Student: The target is a DUF3168 domain-containing protein from Pseudomonadota.

Target sequence: MRTTVYARLFDRLADLIPSLQSAHAGAVFCAPPRIPDDMAVYCHIAAVEGDMRLIELADDNQKKGAVMPAPWLKLRVDMANKLAEVLEMEDTFGYQVIYTGGSAVNPRRAQINMFAMNWLQVMVNFELCFQPADVSVAA

Starting binder sequence: MKIYRFTLDKPTDEDLVKILQEAETLPNVEVEFKKEGEDSYMEITQGDNVFVFKLKNLPFKVQ

Computed backbone of the complex, before any changes:
Amino acid sequence: MRTTVYARLFDRLADLIPSLQSAHAGAVFCAPPRIPDDMAVYCHIAAVEGDMRLIELADDNQKKGAVMPAPWLKLRVDMANKLAEVLEMEDTFGYQVIYTGGSAVNPRRAQINMFAMNWLQVMVNFELCFQPADVSVAA
Amino acid sequence: MKIYRFTLDKPTDEDLVKILQEAETLPNVEVEFKKEGEDSYMEITQGDNVFVFKLKNLPFKVQ
Repeated sequence: MRTTVYARLFDRLADLIPSLQSAHAGAVFCAPPRIPDDMAVYCHIAAVEGDMRLIELADDNQKKGAVMPAPWLKLRVDMANKLAEVLEMEDTFGYQVIYTGGSAVNPRRAQINMFAMNWLQVMVNFELCFQPADVSVAA
Repeated sequence: MKIYRFTLDKPTDEDLVKILQEAETLPNVEVEFKKEGEDSYMEITQGDNVFVFKLKNLPFKVQ
């Protein structure tokens, strides 16, 4: 049983994104809502370097001109060790960064990672699944 | 310890995320998801308070 929040984050990501292992940098995935009035969630693979991935998760903001996405997360994912952690978060309460100059400076680091894990758990409980996004036309 | 009970009928995942966003701004928050029979629960413990959200009629579609 994996007990750390970082291991649990990875496990939820792997469950939600079947293609995570094979995804390339620049790939975009969408978890469509299972409920008509719910919002889609998007995953962007911002970088891939060996076994490390940098990914972004965000609720779909269908309204143009929205001032603040809620929530948006940037995560570092270690495929070799099966760990993940939040690097940055933006929500209705503001913007948070965990590391500055390589040092963990945010006293809310644990709370932010627990929020991320719980958000992913909600997605799992709603049986969401990230699928490749069609970027060709429907923009 | 105080226990607060709520029922959410047909909640969206966005409804739960908004509750979680507010909870994460507080110290000493723990979240647990439970299932008892057909009923699902999201329990939030904050200090000496326990907030129990019963999640009724979660709609899932057959794909």

Tutor: All structures and binding outcomes here are computed predictions, not measurements.

Student: What does D13R do in the binder's first helix?

Tutor: It ranks far higher, and this mutant becomes the parent. Asp13 puts a negative charge beside the target's Asp38. Arg13 keeps the backbone hydrogen bond to that residue, forms a salt bridge with target Asp59 and bonds to the Met39 backbone. Its reach also extends beyond target Phe126 to Val122, Met123 and Leu128. Relief of repulsion and a better fit probably both contribute.

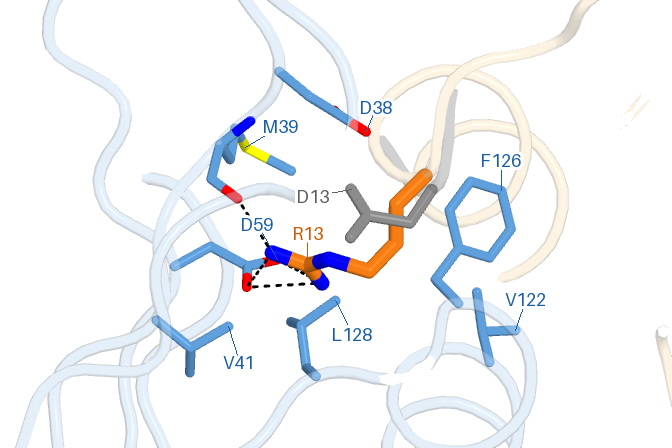
D13R, with the old side chain gray, the new one orange, and target residues including Asp38, Asp59 and Phe126 blue. Here and below, any dashes link polar atoms that lie close in one sampled model; the text counts only contacts that most of the models share.

Student: What about R13Y at the same position?

Tutor: That ranks lower, so Arg13 stays. Tyrosine touches the same hydrophobic residues and hydrogen-bonds to target Asp59 and Trp119, but cannot form the salt bridge. A rigid, neutral ring seems less suited to this partly acidic site.

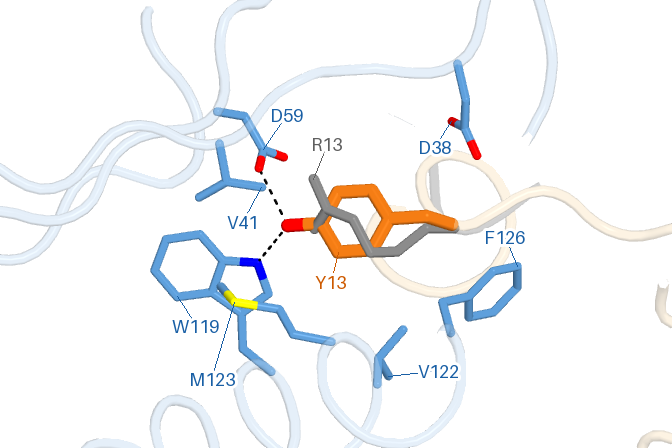
R13Y among target Asp59, Trp119 and Phe126.

Student: How does F33T fare in the second strand?

Tutor: The calculation disfavors it. The binder's Phe33 lies against target Gln121 and Val122, and threonine trades those contacts for a hydrogen bond to Asn125. That bond apparently cannot replace the ring's packing.

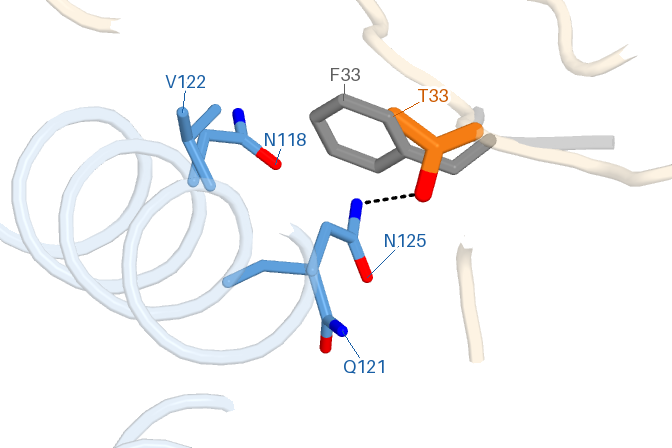
F33T beside target Gln121, Val122 and Asn125.

Student: And V17H with Q21N, both in the first helix?

Tutor: This mutant ranks far lower. Val17 touches target Pro71 and Trp119, whereas histidine leaves Pro71 and hydrogen-bonds to Trp119. The binder's Asn21 also loses Pro71, while bonding to target Thr92. Burying a polar ring may be costly, but neither edit can be blamed alone.

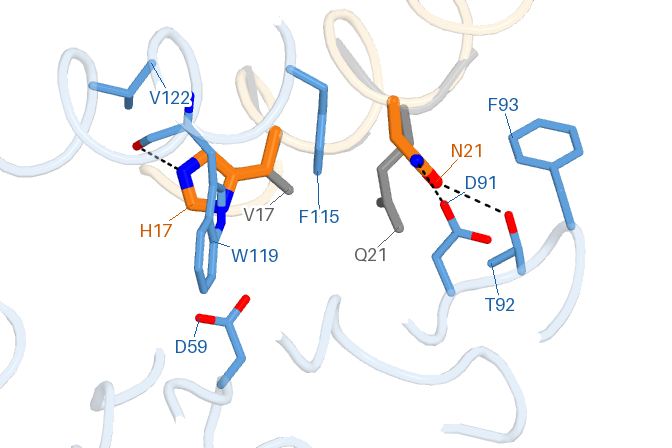
V17H and Q21N near target Thr92, Phe115 and Trp119.

Student: What happens with L20H in that helix?

Tutor: It is expected to hurt greatly. Leu20 rests against Phe115 and Asn118 on a target helix. The mutant cannot be placed reliably, so its contacts are unknown, though losing a hydrophobic side chain here is a plausible cause.

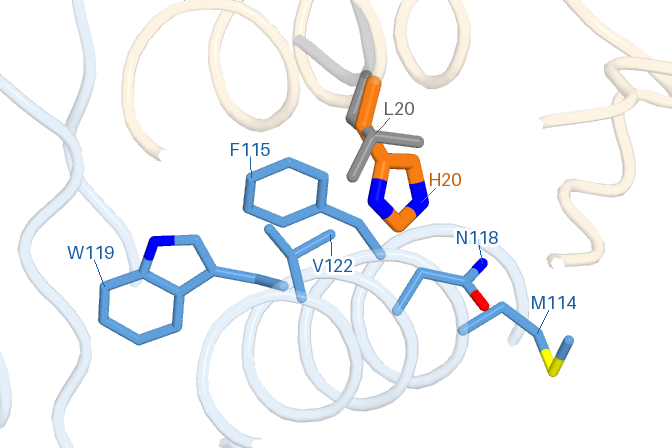
L20H laid onto the parent's pose, near target Phe115, Asn118 and Trp119.

Student: Suppose F33T is combined with F60Y?

Tutor: The pair is strongly disfavored. Thr33 again loses target Val122. In a binder loop, Phe60 contacts target Ile35, Asn125, Phe126 and Glu127; tyrosine keeps only Ile35 of these and bonds to the Arg34 backbone. Since F33T alone costs less, that shift probably adds to the penalty.

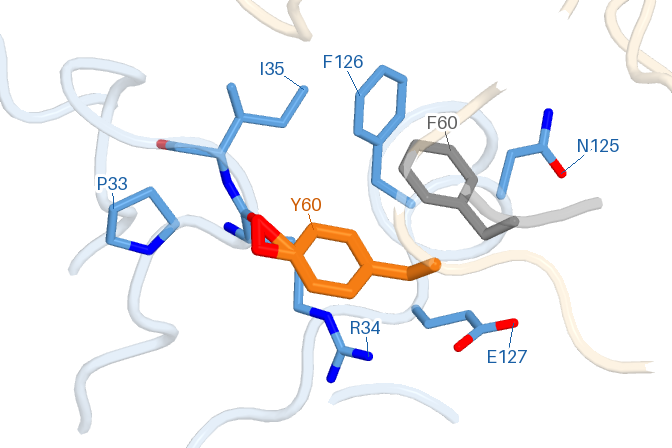
F60Y with target Arg34, Ile35 and Phe126.

Student: Does E22Y change anything?

Tutor: The ranking is essentially unchanged, and the parent stays. Either side chain only grazes target Phe93, which suggests this helix position is too peripheral to matter much.

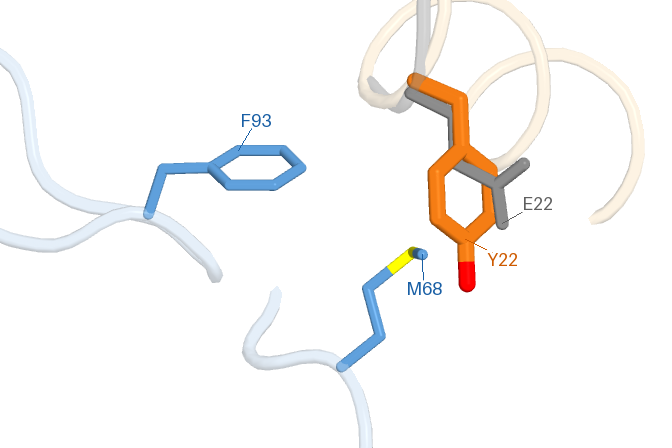
E22Y near target Met68 and Phe93.

Student: What about E14R, E24A and K61R together?

Tutor: They are favored by the calculation, and all carry forward. In the binder's helix, Arg14 gives up glutamate's salt bridge to target Lys63, but removes a negative charge near Asp38 and bonds to Asn61 and the Asp37 backbone. Ala24 likewise sacrifices a salt bridge to target Arg108 while removing a like charge near Asp91. In the binder's last loop, Arg61 pairs with target Glu127 and makes a backbone hydrogen bond to Asn125. Less repulsion may explain the gain, but no single edit is isolated.

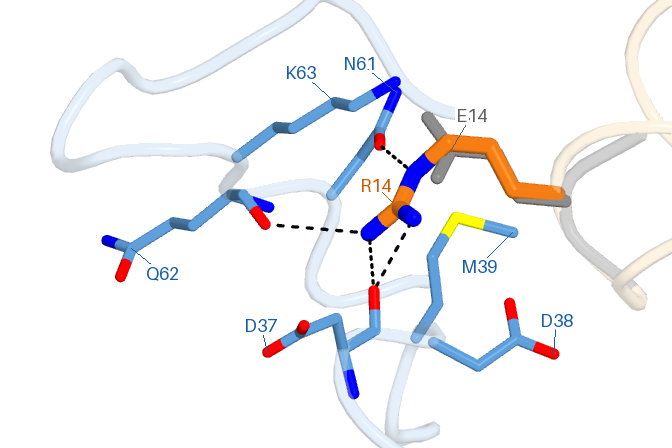
E14R beside target Asp37, Asp38, Asn61 and Lys63.

Student: How do R5P, R13Y and P59L together compare with this parent?

Tutor: The calculation strongly disfavors them. Tyr13 loses arginine's bonds to target Asp38, Met39 and Asp59, bonding to Trp119 instead. In the binder's loop, Leu59 loses proline's contacts with target Ile35 and Phe126. Binder position 5 has no lasting target contact either way, though proline could disrupt its strand. Any of the three may contribute.

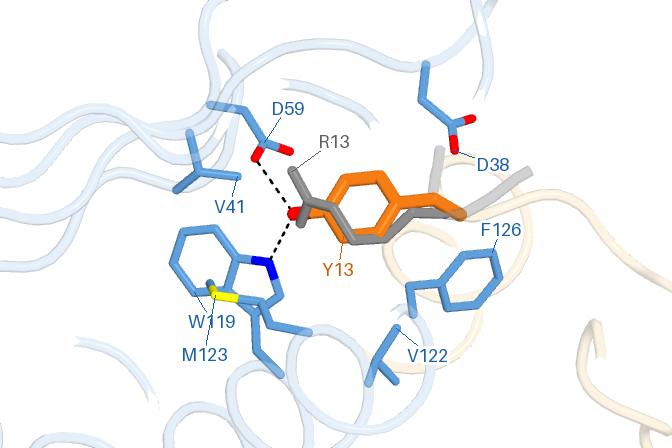
R13Y near target Asp38, Asp59 and Trp119.

Student: What is the effect of V31H?

Tutor: It ranks far lower. Val31, in the binder's second strand, touches target Asn118. Histidine hydrogen-bonds there and reaches Gln121, while the binder's Arg61 loses its links to target Asn125 and Glu127. The larger ring may disturb how the binder sits.

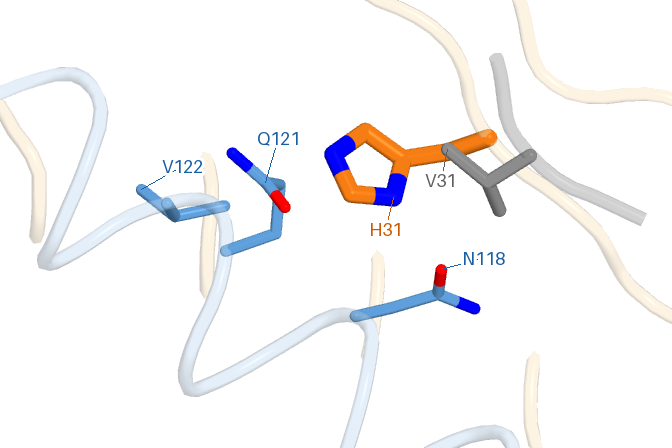
V31H against target Asn118, Gln121 and Val122.

Student: And A24F with L58S?

Tutor: This mutant ranks higher and becomes the parent. Phe24 keeps alanine's contacts with target Arg108 and Phe115, adding packing against Met114 and a backbone hydrogen bond to Gln111. In the binder's loop, Ser58 gives up most of leucine's contact with target Phe126. The ring is a tempting explanation, although the edits are not tested separately.

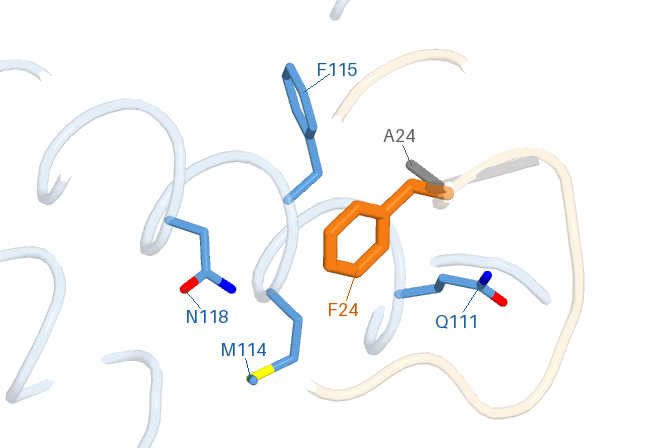
A24F near target Gln111, Met114 and Phe115.

Student: What does R61H do?

Tutor: It comes out about level, so Arg61 remains. In this parent, arginine's only steady contact is a backbone-to-backbone hydrogen bond with target Asn125, which histidine also makes. That probably explains the tolerance.

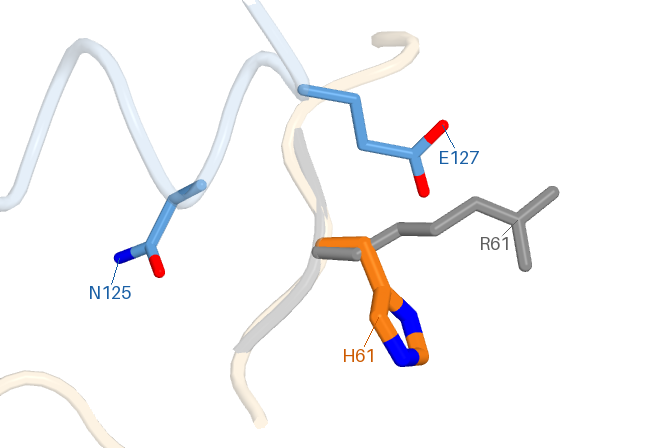
R61H beside target Asn125 and Glu127.

Student: And R13N?

Tutor: The ranking hardly moves, and Arg13 is kept. Asparagine loses the salt bridge to target Asp59 and several hydrophobic contacts, but bonds to Trp119. Meanwhile the binder's Arg14 takes over the pairing with target Asp59, which may compensate.

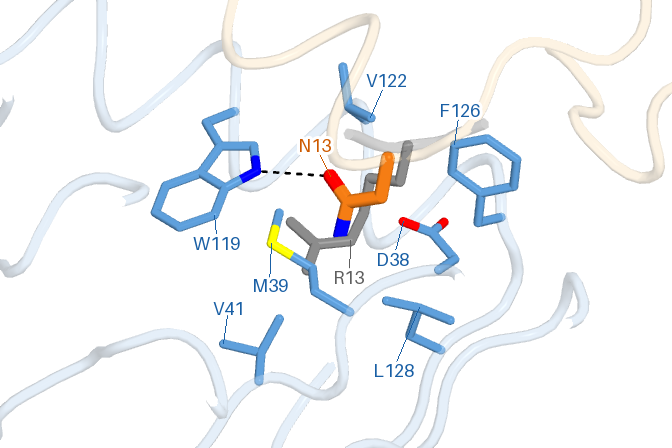
R13N among target Asp38, Met39, Trp119 and Phe126.

Student: How about L16K with F33Y?

Tutor: Together they are expected to hurt. In the binder's helix, Lys16 keeps leucine's contacts with target Val122 and Phe126 and adds a hydrogen bond to Asn125. The binder's Tyr33 bonds to target Asn118 but leaves Val122. Both edits bring polar groups to a hydrophobic patch, so either could be responsible.

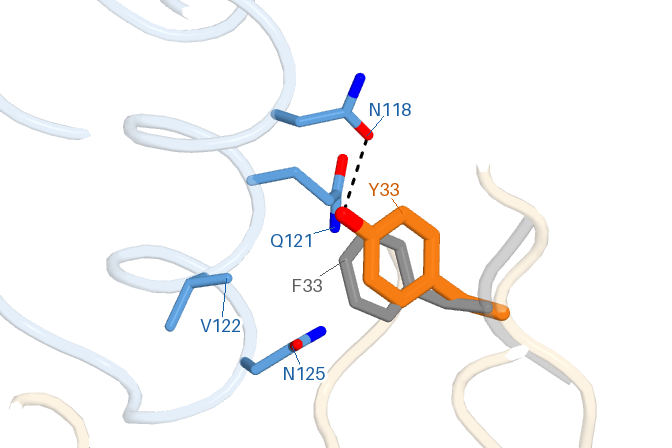
F33Y near target Asn118, Gln121 and Val122.

Student: What happens with R14Y, F24L and R61P?

Tutor: That mutant ranks lower. Tyr14 loses the hydrogen bonds to target Asp37 and Asn61. Leu24 still touches target Phe115, but loses Met114 and the bond to Gln111. Pro61, which has no backbone amide hydrogen, loses the bond to target Asn125. Each loss could matter, and their effects cannot be separated.

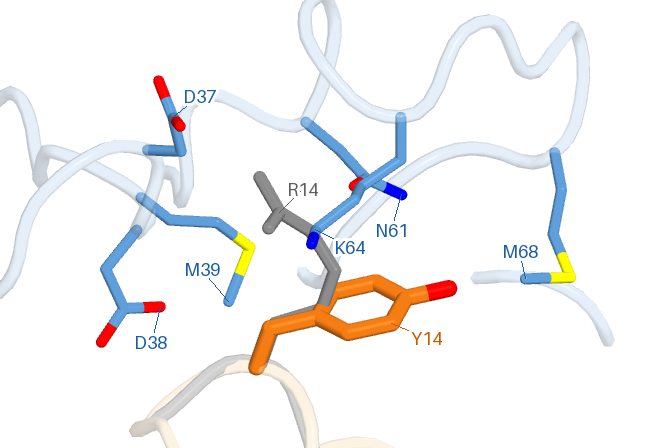
R14Y beside target Asp37, Asp38, Asn61 and Lys64.

Student: And R14K with R61K?

Tutor: They are expected neither to help nor to hurt, so the parent stays. Lys14 keeps the bonds to target Asp38 and Asn61, though it loses Asp37 and sits near the like-charged Lys63. The binder's Lys61 keeps the backbone bond to target Asn125. Preserving the charges and most of the bonds seems sufficient.

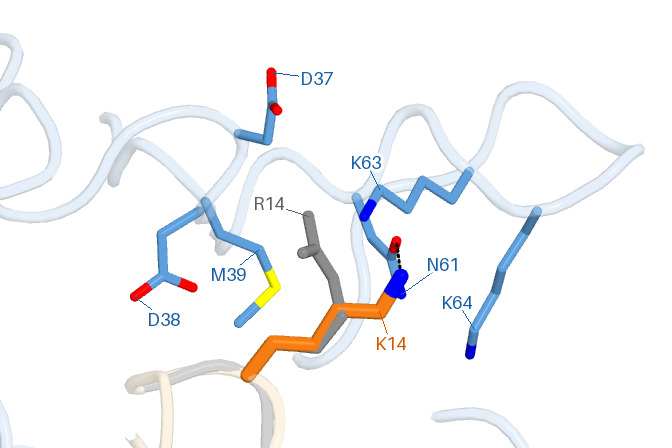
R14K near target Asp38, Asn61 and Lys63.

Student: Which design ranks highest overall?

Tutor: The parent carrying D13R, E14R, E24F, L58S and K61R. It ranks far above the start, and its interface is predicted with confidence.

Final binder sequence: MKIYRFTLDKPTRRDLVKILQEAFTLPNVEVEFKKEGEDSYMEITQGDNVFVFKLKNSPFRVQ

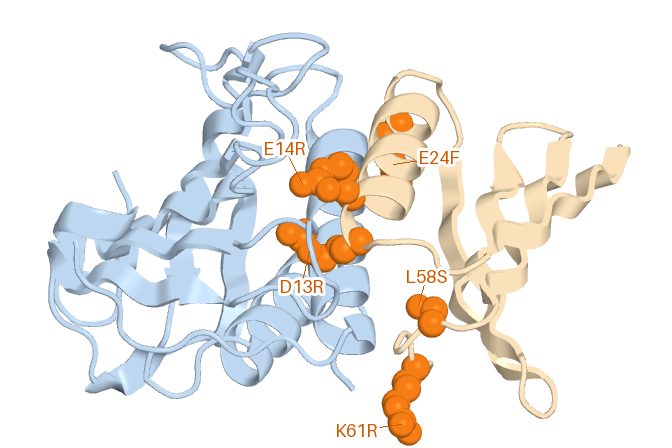
The final complex, with the target pale blue, the binder pale orange, and side chains that differ from the start as orange spheres.

Student: So what does this target want from a binder?

Tutor: The predictions favor positive charge over acidic side chains at binder positions 13 and 14, facing target Asp38 and Asp59. Arginine suits both, with lysine tolerated at 14, and asparagine at 13 when Arg14 is present.

They also favor hydrophobic packing along the target helix from Met114 to Phe126, supplied by the binder's Leu16, Val17, Leu20, Phe24, Val31, Phe33 and Phe60. The evidence is clearest at 20, 31 and 33, where single edits isolate the effect. Binder position 61 seems mainly to need its backbone bond to target Asn125, and accepts arginine, lysine or histidine.

They disfavor tyrosine at 13, histidine at 20 or 31, and threonine at 33. Combined edits also suggest avoiding added polarity at 16, 17 and 60, and proline at 5 or 61. On the hydrophobic face, mutants that trade packing for a new hydrogen bond consistently rank lower.